# Shaping a nanobody against a CRM domain protein

The target is a CRM domain-containing protein from the FCB group: MSDLTSKQRAHLRGLAHPLKPTVHIGKEGVTDAAVDNLLETLAGSELVKVRVLEAAPQSAKATAHALAAKVADAVVIQVMGRNVTLYRPDPDEPEIRLPR

The starting binder is a nanobody: QVQLVESGGGSVQAGGSLRLSCAASGTRYPFRVMGWFRQAPGKEREGVAALRTKKGTTYYADSVKGRFTVSLDNAKNTVYLQMNSLKPEDTALYYCAATFDTLRDELEPSEYRYWGQGTQVTVSA

Here is the predicted structure of the unmutated complex.
């Protein structure tokens, strides 16, 4: 896992601010199906916002770490309220350019 | 539910050709990588050919280079394996595999999340 600088993380948080959640974690928590859904969503976008519903068995922070542990190269960029932002760069055709 | 369905297997004489197809369904986005793997009785599953769907880059095992060609029809969400100059050593159960993950080795079976049931290829001397 490559480390992101503070500047790079701030850039990604700015990009994530207007995003709507496209993955939801509910009462079943972080299941294999939830991980598969996240992986497919990440195939379409390097930044994904996940909504952790009130029914979820774990906190947004714990959920964020569980998801990142199950998705290679995914990085938790932000946990804000019940929203979790994950970043996974496309190694072949990066869409997001990180500042140096 | 993601499904991969292989077809086109069968029996041929050495030197013959077969074309395998793998139709993918149940996805919202294209896979990042699709590949073909094979397993002969008593052997471990091994990578045969793979294709990165976005750039179209292809990868082949040394044993099949120049004889096998992997290709993709995006419109049909189907990957093909054209197998020419077949040898008895190519006899195996052939699997289609795919993933949304980033990969380090496109021919490594453990890096793929989705698998078909396989189609048998038998090459007679």
């Amino acid at each position: 896992m490559s480390d992101l600088t503070s500047k790079q993380r701030a850039h990604l948080r700015g990009l994530a601010h207007p995003l709507k959640p496209t993955v939801h974690i509910g009462k079943e928590g972080v299941t294999d199906a939830a991980v598969d859904n996240l992986l497919e969503t990440l195939a379409g976008s390097e930044l994904v916002k996940v909504r952790v519903l009130e029914a979820a068995p774990q906190s947004a922070k714990a959920t964020a770490h569980a998801l990142a542990a199950k998705v290679a190269d995914a990085v938790v960029i932000q946990v804000m309220g019940r929203n979790v932002t994950l970043y996974r760069p496309d190694p072949d055709e990066p869409e997001i350019r990180l500042p140096r | 539910q993601v499904q991969l369905v292989e077809s086109g297997g069968g029996s041929v004489q050495a030197g013959g050709s077969l074309r395998l197809s793998c139709a993918a369904s149940g996805t919202r986005y294209p896979f990042r990588v699709m590949g073909w793997f094979r397993q002969a009785p008593g052997k471990e599953r091994e990578g045969v050919a793979a294709l990165r769907t976005k750039k179209g880059t292809t990868y082949y095992a040394d044993s099949v280079k120049g004889r096998f060609t992997v290709s993709l029809d995006n419109a049909k969400n189907t990957v093909y394996l054209q197998m020419n100059s077949l040898k008895p050593e190519d006899t195996a159960l052939y699997y289609c595999a795919a993933t949304f993950d980033t990969l380090r080795d496109e021919l490594e079976p453990s890096e793929y999340r989705y698998w078909g049931q396989g189609t048998q290829v038998t090459v007679s001397a």

The site includes a helical stretch of the target around D36 to A43, the nearby K70 and D73, and a loop from R88 to E93. Numbering is sequential along each chain, not by an antibody scheme. Every structure and effect on binding here is a computed estimate, not a measurement. Each candidate carries one replacement in the binder and is compared with the template, the best design so far.

## CDR3 between the helix and the loop

The binder's F100 rests on the target's L39, E40 and A43, and its backbone hydrogen-bonds to R88. What is your call on F100→W: keep, cut or indifferent?

Keep; predicted binding improves greatly, and this candidate becomes the template. Tryptophan has the same partners, but its larger ring probably covers them more fully. The binder's R113 also gains a hydrogen bond to the target's K70 backbone.

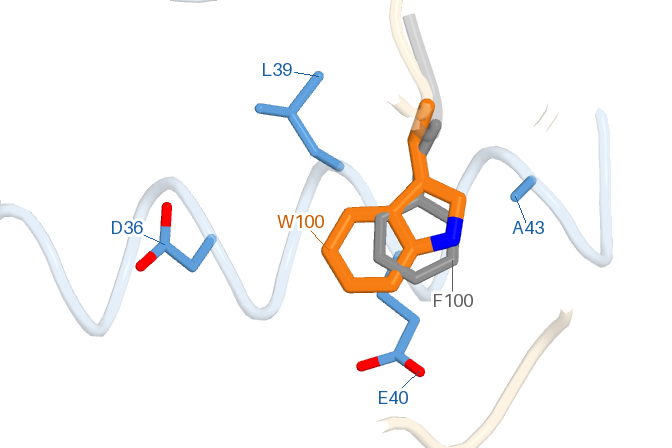
F100→W beside target D36, L39, E40 and A43, with the old side chain gray, the new one orange and target residues blue. These views use one predicted model apiece and draw its polar contacts as dashes; the discussion ignores those that don't recur across predictions.

Next door, the binder's D101 only grazes the target's L39, A72 and R88. What does D101→S do to the strength of the complex?

It weakens it in the model, so aspartate stays. Serine makes similarly faint contact, and the binder's R113 loses its bond to K70. A negative charge near the target's R88 may help even without close contact.

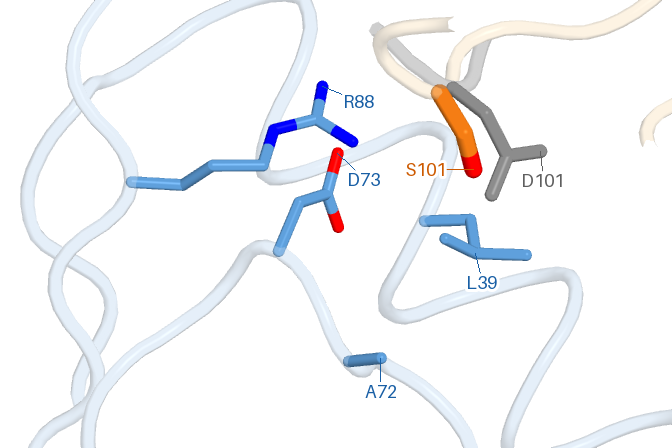
D101→S beside target L39, A72, D73 and R88.

The binder's T102 hydrogen-bonds to the target's D73 and lies against R88 and P91. Would you keep the T102→F candidate or drop it?

Keep it; predicted binding improves, and F102 joins the template. The ring spreads across the target's D73, R88, P89, D90 and P91. Broad packing on this proline-containing loop apparently outweighs the lost hydrogen bond.

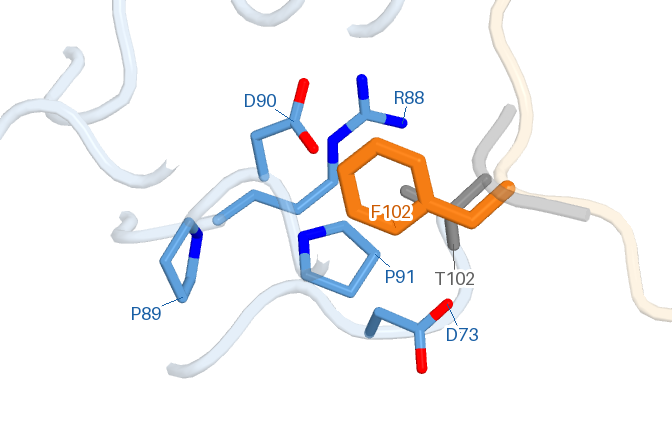
T102→F beside target D73, R88, P89, D90 and P91.

The binder's W100 covers the target's L39, E40 and A43, with a backbone bond to R88. Does W100→H weaken or strengthen the grip?

It weakens the predicted grip sharply. Histidine reaches the same helix residues, but the R88 bond disappears, as does the backbone bond from the binder's Y29 to E40. A small, polar ring is probably a poor cover for leucine and alanine.

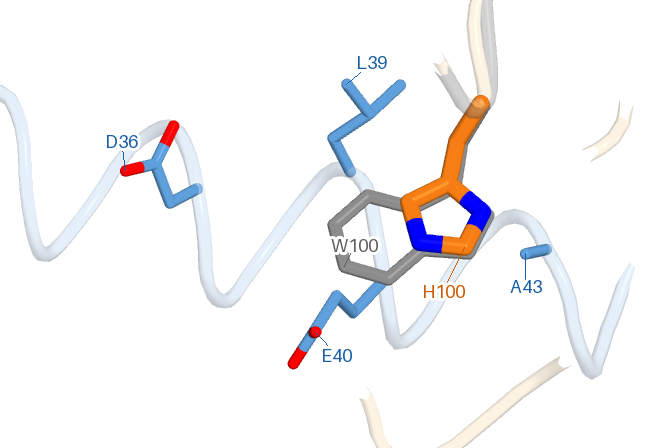
W100→H beside target D36, L39, E40 and A43.

With W100 still on that patch, how would you call W100→F, which restores the original residue alongside F102?

Cut; predicted binding is far worse. Phenylalanine keeps the same partners, including R88, though the binder's Y114 loses a hydrogen bond to the target's D36. Together, the three rings suggest that size matters here.

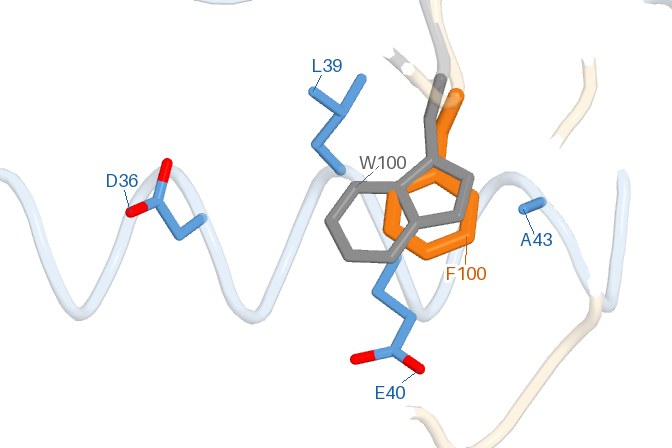
W100→F beside target D36, L39, E40 and A43.

## Around the target's D36, K70 and D90

The binder's R113, in CDR3, leans on the target's L39 and hydrogen-bonds to the K70 backbone. How does R113→I change the strength of the complex?

The modelled complex is much weaker. Isoleucine just brushes the target's D36 and L39, and the binder's W100 loses its bond to R88. A short, branched hydrocarbon lacks both arginine's reach and its hydrogen-bonding tip, which probably explains the loss.

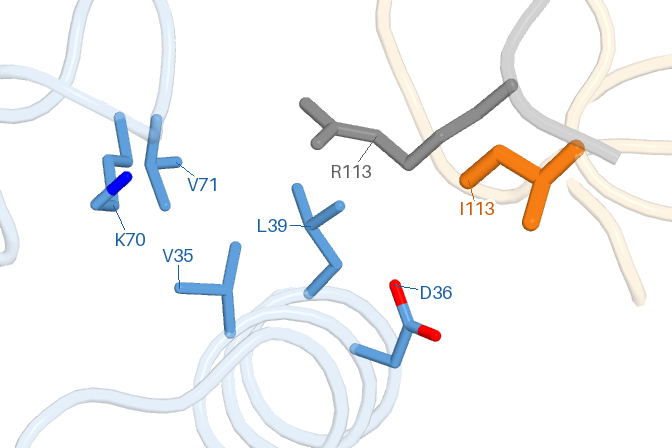
R113→I beside target V35, D36, L39, K70 and V71.

In CDR1, the binder's R32 forms salt bridges with the target's D90 and D92. Would you keep or drop R32→D?

Drop it; predicted binding suffers. Aspartate makes only slight contact with the target's R88, and bridges from the binder's R52 to D92 and K54 to E93 vanish too. This acidic loop likely wants positive charge facing it.

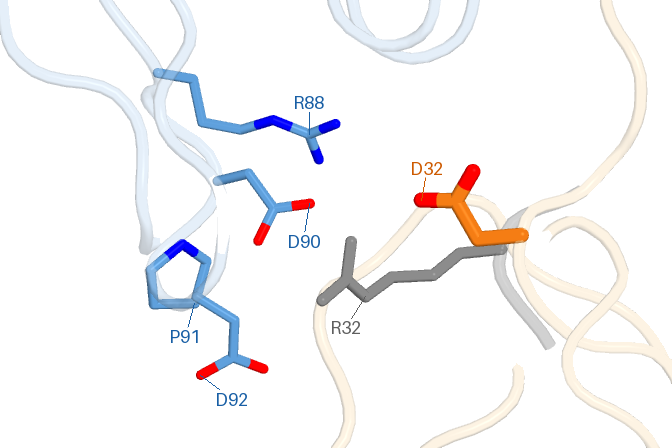
R32→D beside target R88, D90, P91 and D92.

Return to the binder's R113, on the target's L39 and bonded to K70. Does R113→Y loosen or tighten the hold?

It loosens it greatly, by prediction. Tyrosine lies against L39 but makes no bond to K70, suggesting that packing alone is not enough.

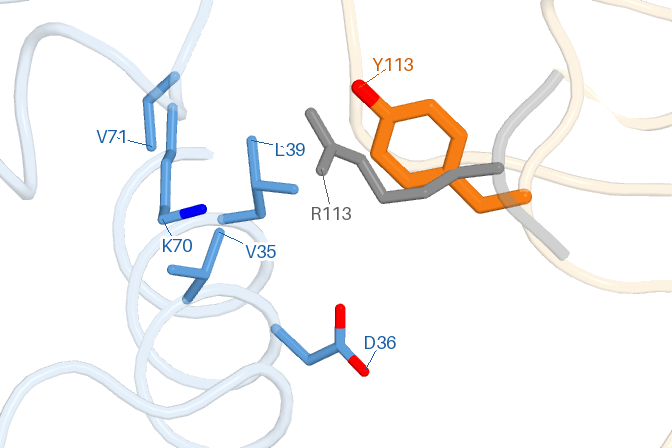
R113→Y beside target V35, D36, L39, K70 and V71.

R113→K preserves the charge of the binder arginine that touches the target's L39 and K70. Keep, cut or indifferent?

Cut; computed binding is far worse. Lysine trades both contacts for a salt bridge with the target's D36, and the binder's F102 loses touch with P89 and D90. Arginine's length and flat, hydrogen-bonding end seem to matter beyond its charge.

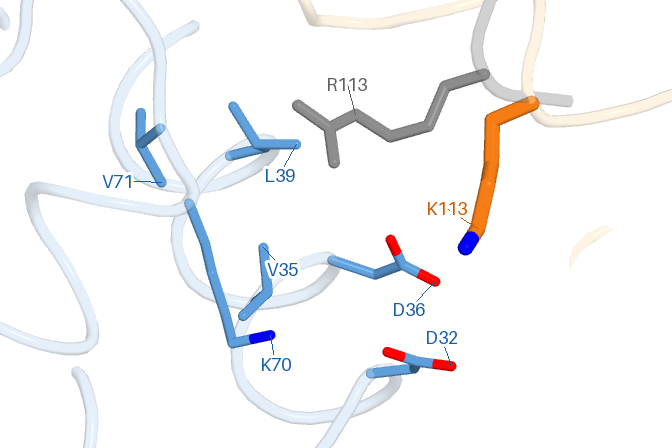
R113→K beside target D32, V35, D36, L39, K70 and V71.

The binder's Y114 rests against the target's D36 and hydrogen-bonds to it. What does Y114→L do to the complex?

It weakens it substantially in the prediction. Leucine scarcely reaches D36, and the binder's R113 comes off L39 and bridges to D36. Tyrosine probably suits this spot by offering both a packing surface and a hydroxyl for the acid.

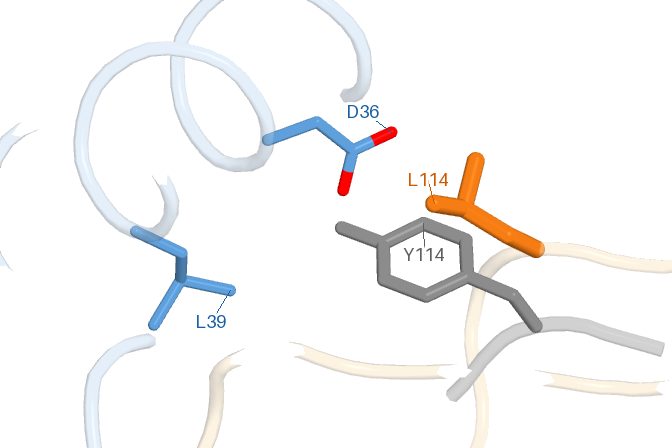
Y114→L beside target D36 and L39.

## Along the helical face

The binder's Y29, in CDR1, sits against the target's E40 and G44, with a backbone hydrogen bond to E40. Would you keep the Y29→R candidate?

Keep it; predicted binding improves, and R29 enters the template. Arginine retains those contacts and also packs against the target's A43. Its flexible chain may fit the helix end better, and its charge may suit E40, although no salt bridge appears.

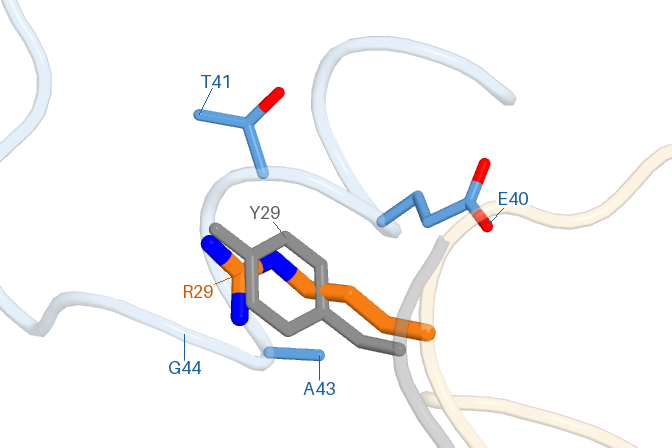
Y29→R beside target E40, T41, A43 and G44.

The binder's D101 still sits at the edge of contact with the target's L39 and R88. Does D101→K weaken or strengthen the grip?

The predicted grip weakens severely. Lysine packs against L39, but the binder's R113 leaves K70 for the target's D32 backbone and D36. Both replacements at 101 cost that K70 bond, so aspartate may help position R113. A positive charge near the target's R88 could add to the penalty.

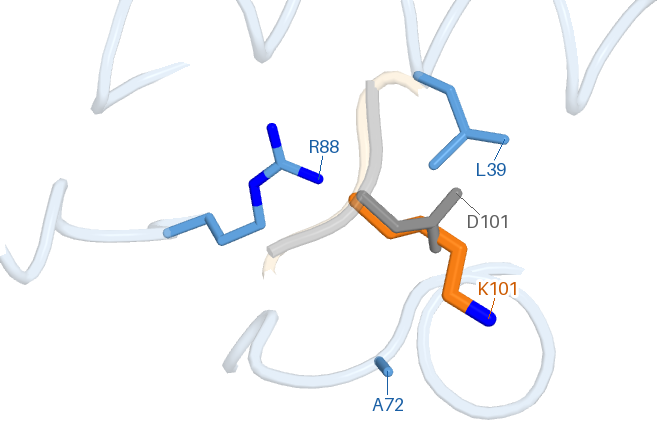
D101→K beside target L39, A72 and R88.

Consider again the binder's R113, spanning the target's L39 and K70. What is your call on R113→F?

Cut; binding is predicted to fall steeply. Like tyrosine, phenylalanine keeps L39 without bonding to K70, and the binder's W100 loses its R88 bond. No substitute reproduces arginine's pairing of packing and backbone bonding, the likely reason each falls short.

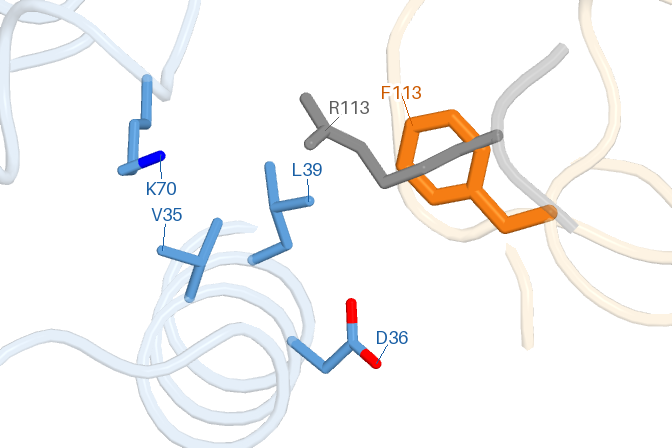
R113→F beside target V35, D36, L39 and K70.

The binder's Y114 remains packed against and bonded to the target's D36. What happens to the strength of the complex with Y114→D?

It drops heavily in the model. The ring and hydroxyl are gone, and one acid now sits close to another, probably adding repulsion. The binder's W100 also loses its bond to R88, and F102 its contact with D73.

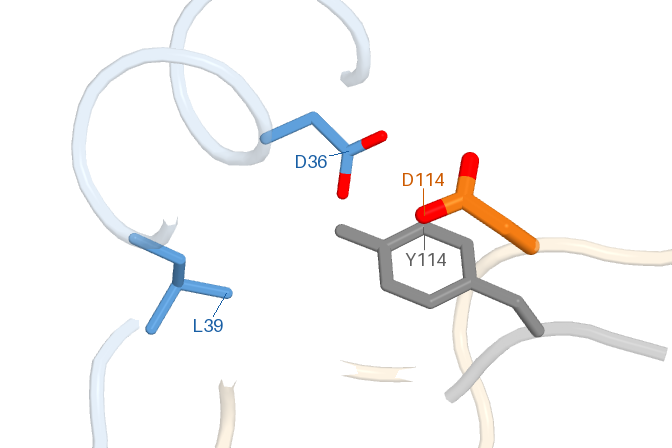
Y114→D beside target D36 and L39.

## The E40 patch and the proline loop

The binder's R28, in CDR1, hydrogen-bonds to the target's N37 and T41, and holds E40 through packing, a salt bridge and a backbone bond. Would you keep or drop R28→S?

Drop it; predicted binding suffers badly. Serine hydrogen-bonds to E40 but gives up N37, T41 and the salt bridge. It appears too short to tie these turns of the helix to the binder.

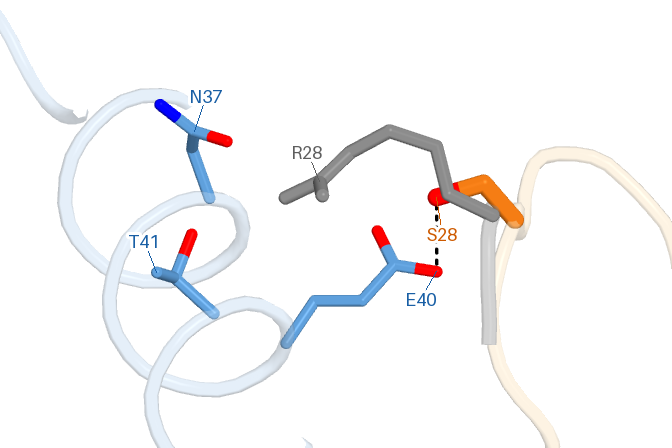
R28→S beside target N37, E40 and T41.

The binder's F102 lies across the target's D73 and R88 through P91. Does F102→M weaken or strengthen the grip?

It weakens the computed grip, so phenylalanine stays. Methionine keeps R88, D90 and P91 but misses D73 and P89. A flat ring probably covers this surface better than a slender, flexible chain.

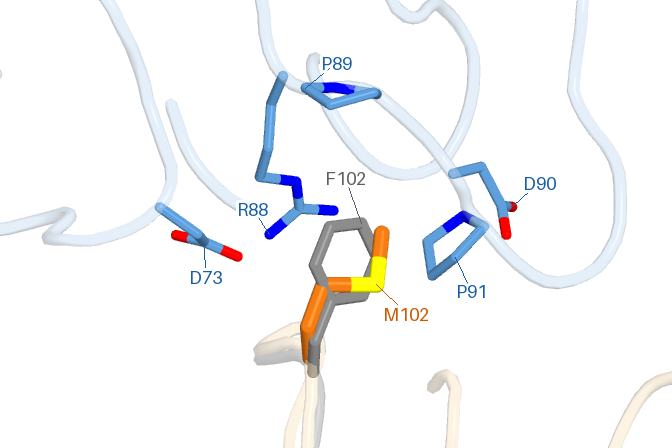
F102→M beside target D73, R88, P89, D90 and P91.

## The whole interface

The best design carries Y29→R/F100→W/T102→F. It is predicted to bind far better than the starting nanobody, with a confidently modelled interface: QVQLVESGGGSVQAGGSLRLSCAASGTRRPFRVMGWFRQAPGKEREGVAALRTKKGTTYYADSVKGRFTVSLDNAKNTVYLQMNSLKPEDTALYYCAATWDFLRDELEPSEYRYWGQGTQVTVSA

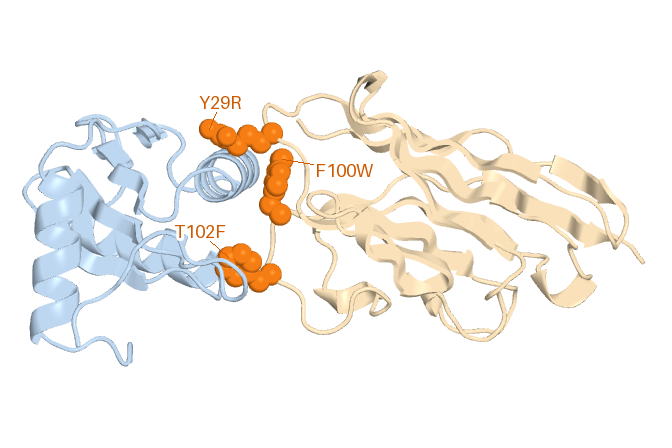
The final complex, with the target pale blue, the binder pale orange and the side chains that differ from the start shown as orange spheres.

The predictions favor large aromatic rings in CDR3: tryptophan at binder position 100 over the target's L39, E40 and A43, and phenylalanine at 102 over D73 and the R88 to P91 loop. Between them, aspartate at 101 is preferred despite its faint contacts. Position 113 needs arginine to reach both L39 and the K70 backbone, and 114 does best with tyrosine against D36.

Elsewhere the predictions favor positive charge, with binder arginines at 28 and 29 around the target's E40, and at 32 facing D90 and D92. The binder's R52, K54 and K55 also pair with the acidic loop, though none is tested by replacement. The changes to avoid are smaller rings at 100, a short side chain at 28, acids at 32 or 114, positive charge at 101, and swapping the arginine at 113, even for lysine.